# Side-chain replacements in a nanobody against a bacterial alpha/beta hydrolase

A lone phenylalanine marked the site on this target, a bacterial alpha/beta hydrolase or one domain of it. The ring lay on a strand, near a helical stretch that mixed aliphatic side chains with arginines.

Target sequence: MAGEPRLETTVHVAGGSFGGDGPDSLRNPALYIGGDEDFATANMERDYTNTDVPVWFNVLDDTDHIYATRNGRHLITAWLRWHLADEEFRRTEDFLSPDCTFCGLGEVRHKNW

Starting nanobody: QVQLQESGGGLVQAGGSLRLSCKASGITFEDKLVTWYRQAPGKERELVALIYDDDLPLTVDSVKGRFTISRDNVQNTVYLEMNNLKPEDTAVYYCNAKDLTYFENYWGQGTQVTVSS

Modelled complex:
Amino acid sequence: MAGEPRLETTVHVAGGSFGGDGPDSLRNPALYIGGDEDFATANMERDYTNTDVPVWFNVLDDTDHIYATRNGRHLITAWLRWHLADEEFRRTEDFLSPDCTFCGLGEVRHKNW
Amino acid sequence: QVQLQESGGGLVQAGGSLRLSCKASGITFEDKLVTWYRQAPGKERELVALIYDDDLPLTVDSVKGRFTISRDNVQNTVYLEMNNLKPEDTAVYYCNAKDLTYFENYWGQGTQVTVSS
């Protein structure tokens, strides 16, 4: 814990299986990005199911383990601007509205907002 | 062994400029989220600026237009250019690097910036 309340978000890409202890380890909003061709995505789906924090998850189309970070980089950027730079308009426009900017990149799910 | 080393701090008069550097060994900054934080005496550490993708530098509102973060991947160094410094910018400035796939954090030791009136 870095003692930085405005910086307390986590981003998990391609490898969100940090020991399967997801819900108990998370205290802040979390972003998950998996690829639909990435074997690690199942672990991230389990972690998503078990977490109680605000969370947003995209399983990116046509994306394997190696390319998940690159294919999701604009999504990651928007997330960081929302949570770390207080660009609150991104909550609705980029993530949580039904027609959100990043909803078309793959299968989106979110909870606890 | 990963090390982040900040440099470039010092004493400067209000309105002046400084350029902070954070040089990494043992990791590359190219694929990391690199962040500058600062901590003034008696206050919590706060975000100042970050850079993630080559095209996404970001600064917080309190330093917007005065501070610029940049990255030199050849030198494996991230810079914080600070202009029009104010006494309230006085703090220890810390460099942080995060691996967003595995959520690993690396911290530098900090460099002091003191802005006198």

Residues are numbered sequentially along each chain, without an antibody numbering scheme. All structures and binding outcomes were computed, not measured.

At the start, binder CDR2 lay along the target's helical stretch from R73 to A85, and framework L47 touched target L7 and L84. Each trial was compared with the parent, the best design up to that point.

## Trial 1: K98->N

K98->N in CDR3 was predicted to strengthen binding. The lysine had no stable partner, whereas the asparagine rested against target F18, so a shorter, neutral side chain probably fitted better there. In CDR2, the hydrogen bond to target R81 passed from the backbone of P57 to that of D55. This design became the parent.

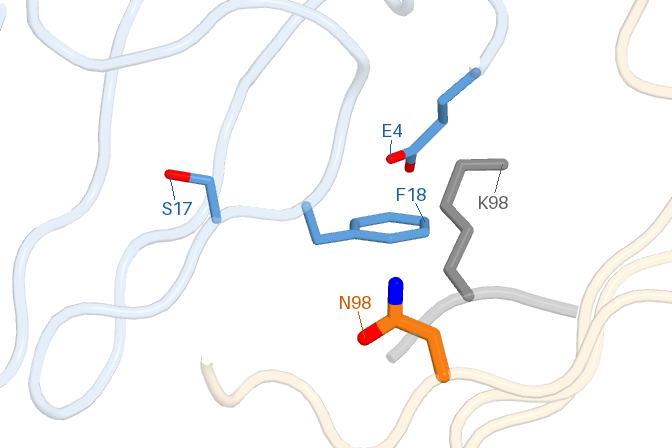
K98->N near target E4, S17 and F18, with the old side chain gray, the new one orange and target residues blue. Here and below, any dashes link polar atoms that lie close in one sampled model; the text follows the consensus of the predictions, so the two can differ.

## Trial 2: L100->E

The predicted effect of L100->E in CDR3 was negative. The leucine had nestled among target V13, F18 and I76, and the glutamate variant could not be placed reliably. Burying a charge in that hydrophobic patch was probably costly.

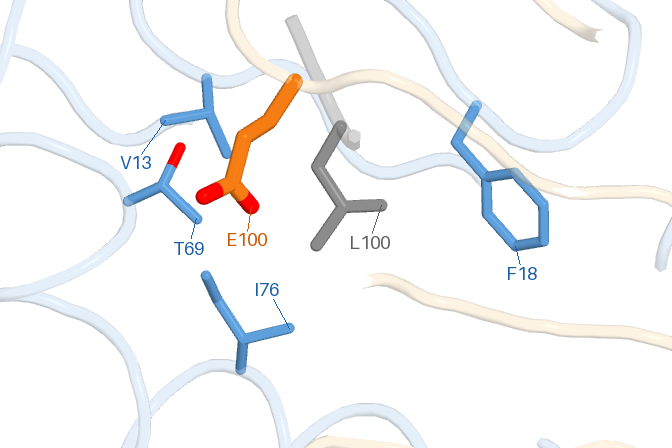
L100->E laid onto the parent's pose, with target V13, F18, T69 and I76.

## Trial 3: P57->L/T101->Q

P57->L in CDR2 with T101->Q in CDR3 was predicted to be harmless. The proline had only grazed target R81, and the leucine found no lasting partner. Q101 hydrogen-bonded to the backbone of target H65 and I66, where the threonine had merely brushed nearby residues. The new bonds brought no net gain, and the parent stayed.

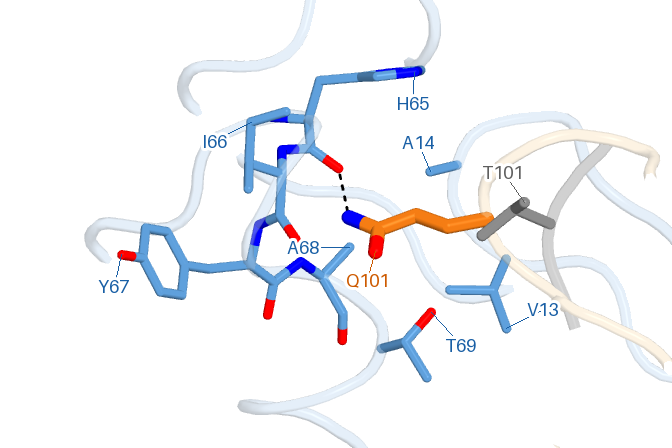
T101->Q with target H65, I66 and T69.

## Trial 4: T101->N

T101->N was computed to be neutral. The asparagine hydrogen-bonded to target T69, which the threonine had hardly reached, but binder N98 lost touch with target F18. These changes may have cancelled, and the replacement was set aside.

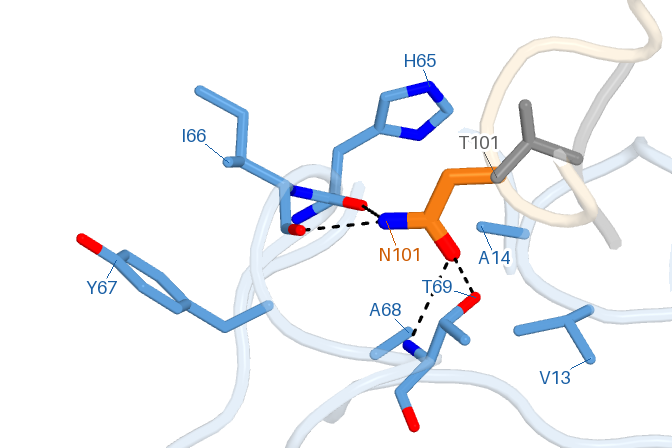
T101->N with target H65, I66 and T69.

## Trial 5: Y52->T/P57->E

Y52->T/P57->E in CDR2 was predicted to weaken binding sharply, and no dependable complex emerged. Threonine may have been too short to cover target I76 as the tyrosine had. The glutamate, replacing a proline that skimmed target R81, could also have contributed.

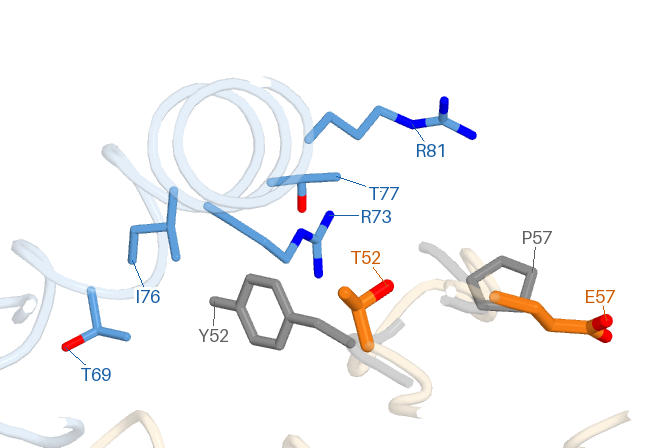
Y52->T/P57->E with target R73, I76 and R81.

## Trial 6: L33->P/L100->Y

L33->P in CDR1 with L100->Y was computed to be highly unfavorable. Both leucines had leaned on target F18, and without them the binder's placement was uncertain. Proline may have distorted the backbone, or tyrosine may have suited the hydrophobic patch poorly.

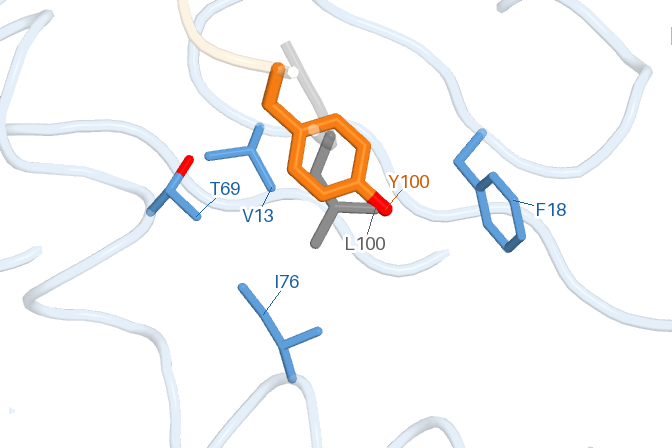
L100->Y laid onto the parent's pose, with target V13, F18 and I76.

## Trial 7: Y52->F/F103->Y

Y52->F in CDR2 with F103->Y in CDR3 was predicted to be helpful. Y52 had rested on target I76, while F52 also reached T69 and R73, perhaps settling more easily without a hydroxyl. Neither ring at binder position 103 made a stable contact, but binder N98 and N105 both engaged target E4. Neither replacement was tested alone, and both entered the new parent.

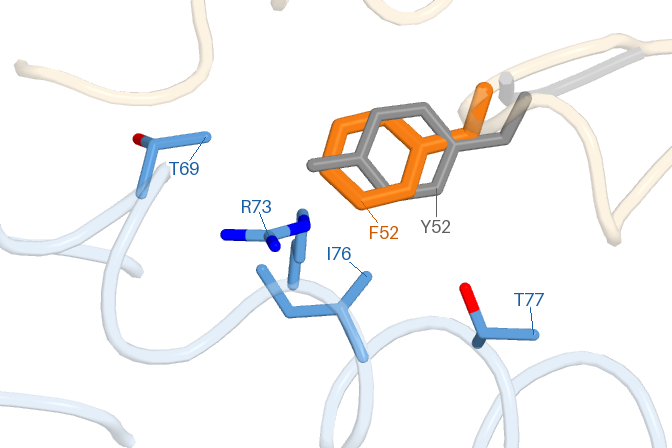
Y52->F with target T69, R73, I76 and T77.

## Trial 8: D31->E

D31->E in CDR1 left predicted binding about unchanged. Both acids formed a salt bridge with target R70, whose flexible side chain apparently accommodated either length. The parent kept D31.

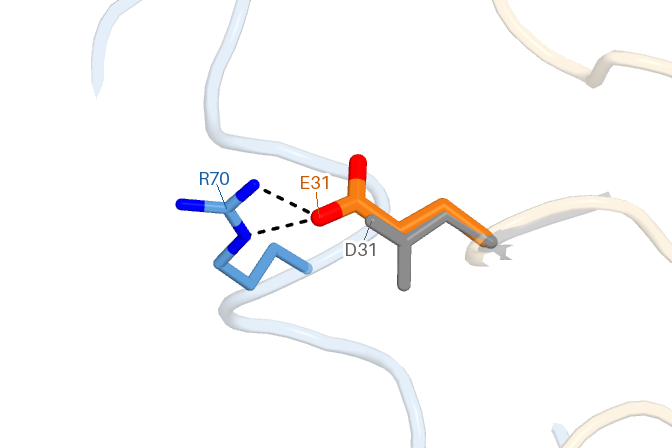
D31->E with target R70.

## Trial 9: D53->G/L58->T

For D53->G/L58->T in CDR2, the predicted effect was negative. Glycine gave up the salt bridge to target R73. The threonine hydrogen-bonded to target R81 but abandoned the leucine's hydrophobic contacts with L84 and A85. Either loss could have outweighed the new bond.

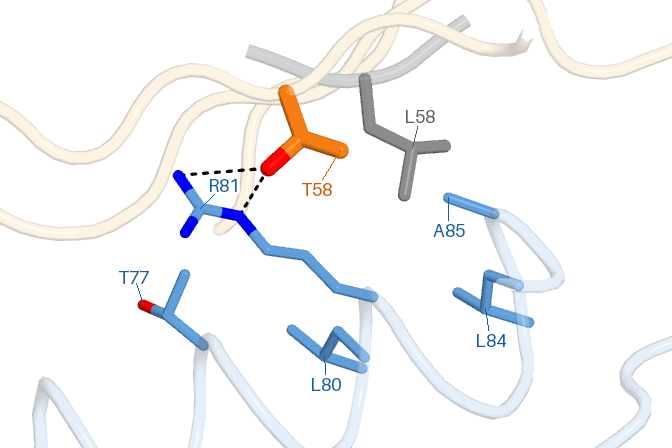
L58->T with target R81, L84 and A85.

## Trial 10: D31->Y/L100->Y

D31->Y/L100->Y was predicted to be harmful. Y31 lay against target R70 and R73, exchanging the salt bridge with R70 for a hydrogen bond. Y100 touched target V13 and F18, where the leucine had touched V13 and T69. Binder N98 and N105 also let go of target E4. The rings found partners, but apparently did not repay the interactions lost.

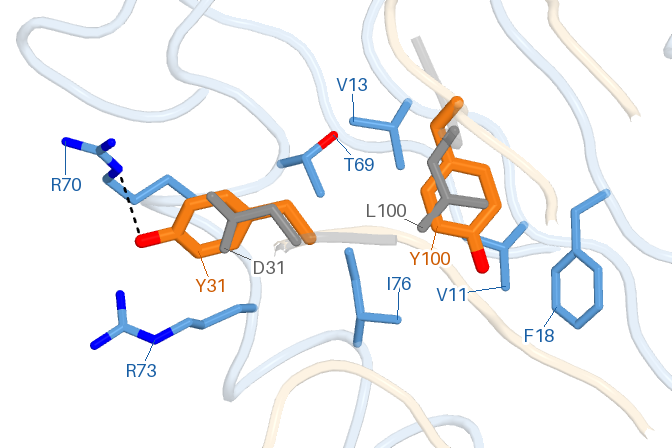
D31->Y/L100->Y with target V13, F18, R70 and R73.

## Trial 11: N98->K/E104->R

N98->K/E104->R in CDR3 had a strongly negative predicted effect and yielded no trustworthy pose. N98 had hydrogen-bonded to target E4 and the backbone of S17, while E104 had no regular partner. Restoring the lysine probably hurt, in line with trial 1, although the arginine's share was unknown.

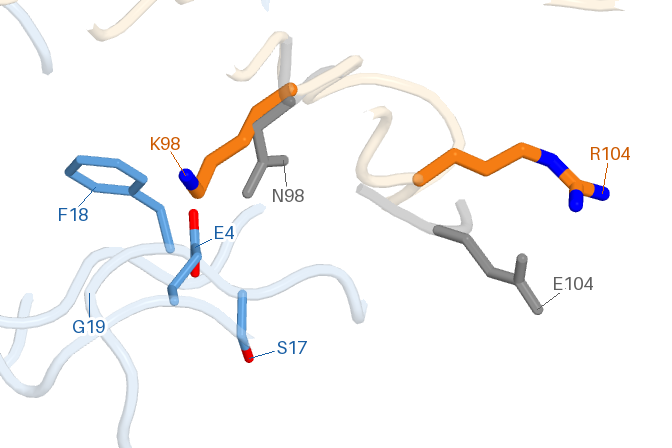
N98->K/E104->R laid onto the parent's pose, with target E4, S17 and F18.

## Trial 12: N98->Y/T101->Y

N98->Y/T101->Y was predicted to weaken binding greatly. Y98 still bonded to the backbone of target S17 and touched M1 and F18, but lacked the bond to E4. Y101 leaned on target I66 in place of the threonine's backbone hydrogen bond to H65. Binder L100 also left target V13, suggesting that the added bulk unseated CDR3.

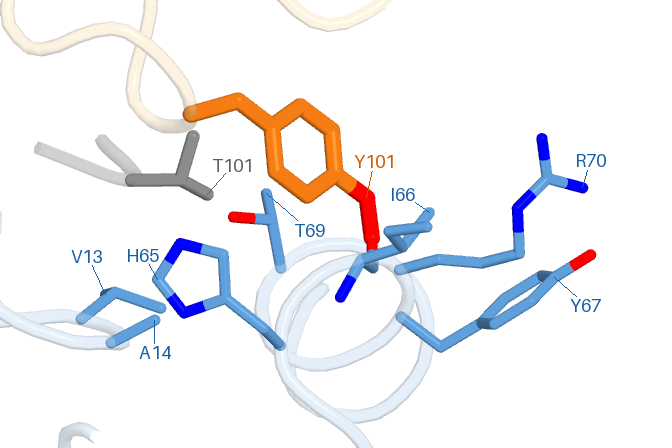
T101->Y with target H65, I66 and T69.

## Trial 13: L50->Y/D53->T

L50->Y/D53->T in CDR2 was computed to be very unfavorable, with no reliable binding geometry. The leucine had sat against target F18, where tyrosine may have been too large. Threonine also lacked the charge that had paired D53 with target R73.

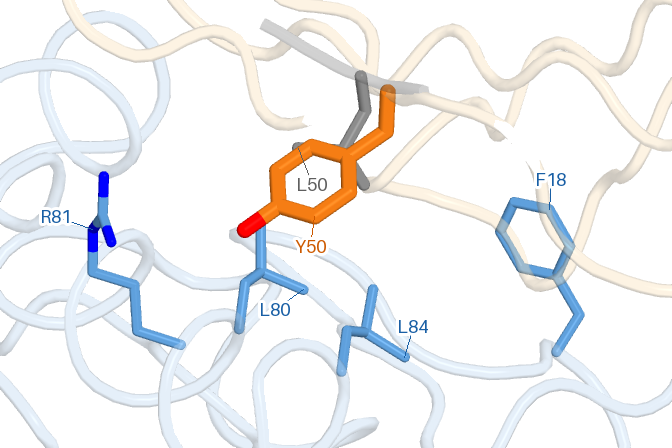
L50->Y with target F18, L80 and L84.

## Trial 14: L56->S

L56->S in CDR2 was predicted to weaken binding. The leucine had covered target T77, L80 and R81, whereas the serine offered only a hydrogen bond to R81. Binder F52 slid from target T69 and R73 toward the vacated surface, and the salt bridge from binder D31 to target R70 broke. The leucine's bulk appeared to keep its neighbors in place.

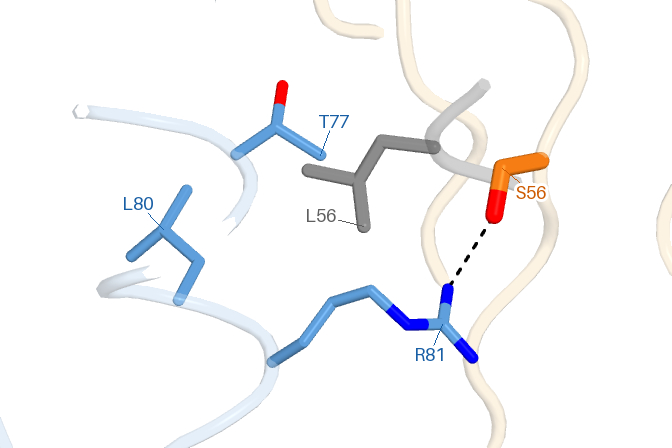
L56->S with target T77, L80 and R81.

## Trial 15: D55->G

D55->G in CDR2 was predicted to be very harmful, leaving the pose unresolved. The aspartate had only brushed target T77 and R81, so contacts did not explain the size of the effect. Glycine may have loosened the loop or removed a useful charge near the target's arginines.

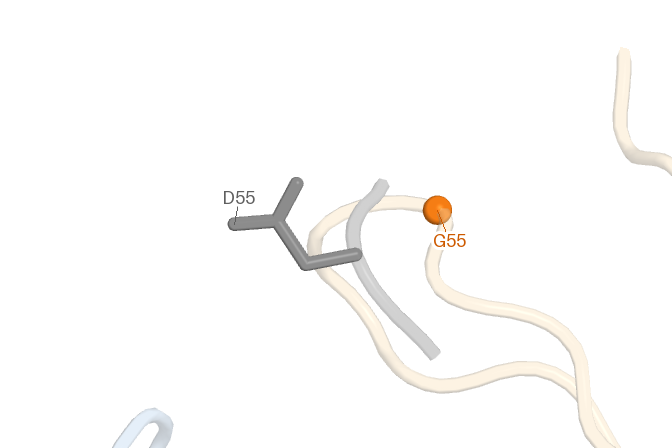
D55->G laid onto the parent's pose, with no target residue close enough to draw.

## Trial 16: D31->P/D99->E

D31->P in CDR1 with D99->E in CDR3 was computed to be unfavorable. Proline forfeited the salt bridge to target R70, and neither acid at binder position 99 held a partner. The pose shifted, separating binder L33 from target F18 and bringing binder E44 near the like-charged target E8. Losing the bridge may have allowed this drift.

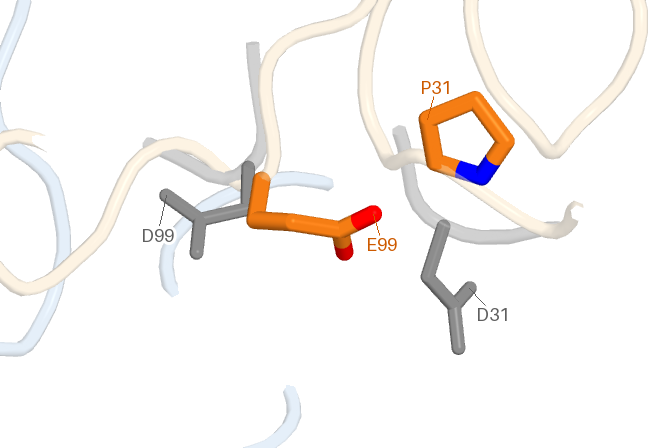
D31->P/D99->E, with the old binder laid onto the new pose and no target residue close enough to draw.

## Trial 17: L33->G/D53->S

The predicted effect of L33->G/D53->S was strongly negative. Glycine removed the leucine's contact with target F18, and serine only skimmed target R73, the aspartate's salt-bridge partner. Losing a hydrophobic contact and a charge pair together plausibly accounted for the drop.

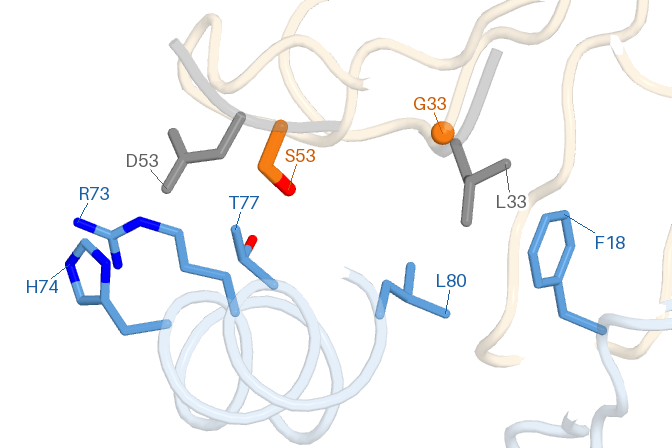
L33->G/D53->S with target F18, R73 and H74.

## Trial 18: L100->F/T101->N

L100->F/T101->N in CDR3 was predicted to strengthen binding. Where the leucine had touched target V13 and T69, F100 spread across V11, V13, G16, S17 and F18. N101 kept the backbone hydrogen bond to target H65 and added bonds to T69 and the backbone of H65 and I66. Binder D53 traded its salt bridge with target R73 for a hydrogen bond to H74, and N98 released target E4.

T101->N had been neutral on an earlier parent, which pointed to the phenylalanine or the combination without settling the matter. Both replacements were carried forward.

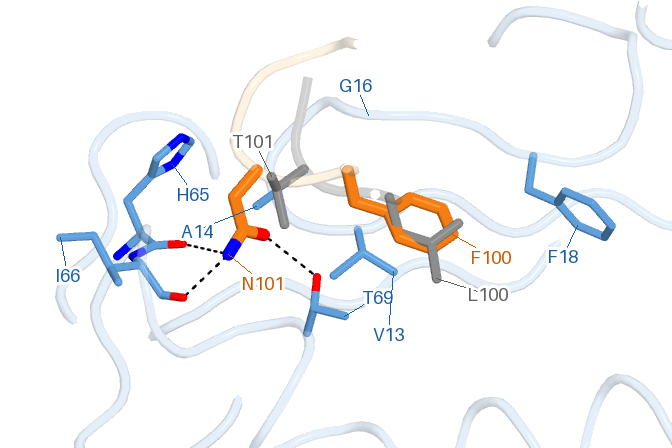
L100->F/T101->N with target V13, F18, H65, I66 and T69.

## Trial 19: F52->L/F100->E

F52->L/F100->E was computed to be highly unfavorable. L52 kept target I76 but lost T69 and R73, while E100 left the strand patch and only grazed target T69. The pose shifted, breaking the salt bridge from binder D31 to target R70. The glutamate was a likely contributor, given trial 2, but the smaller leucine may have added to the loss.

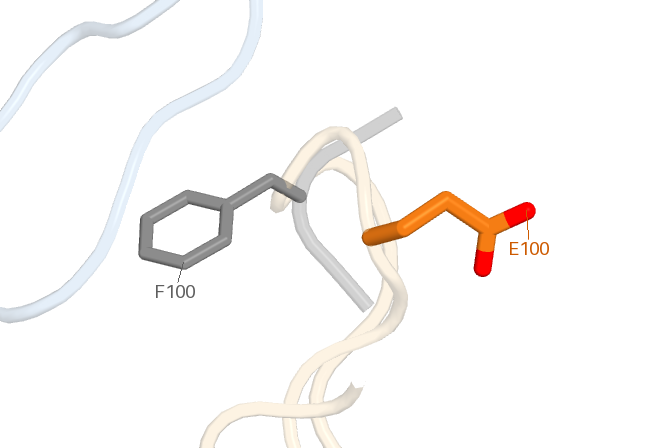
F100->E, with the old binder laid onto the new pose and no target residue close enough to draw.

## The resulting design

The best design came from trial 18 and carried Y52->F/K98->N/L100->F/T101->N/F103->Y. It was predicted to bind far better than the start, although its modelled interface was only moderately confident.

Final sequence: QVQLQESGGGLVQAGGSLRLSCKASGITFEDKLVTWYRQAPGKERELVALIFDDDLPLTVDSVKGRFTISRDNVQNTVYLEMNNLKPEDTAVYYCNANDFNYYENYWGQGTQVTVSS

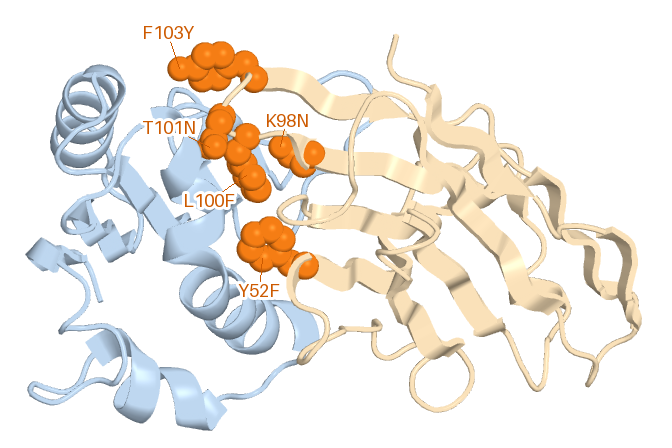
The whole complex, with the target pale blue, the binder pale orange and side chains that differ from the start as orange spheres.

## What this target wants from a binder

The predictions favored hydrophobic cover around target F18, supplied by binder L33, L50 and F100. Along the helical stretch, they favored binder F52 over target T69, R73 and I76, and leucines at binder positions 56 and 58 over T77 to A85. Framework Y37, L47 and W107 extended the interface onto the target's N-terminal loop.

Among polar residues, the predictions favored an acid at binder position 31 facing target R70, and aspartates at 53 and 55. Compact amides suited binder position 98, beside the backbone of target S17, and position 101, beside H65, I66 and T69.

They disfavored glutamate at binder position 100, lysine at 98, serine at 56 and glycine at 55. Tyrosine at 31, 50, 98, 100 or 101, proline in CDR1, and smaller residues at 33, 52, 53 or 58 also fared poorly, though only in paired replacements, so those warnings were less certain.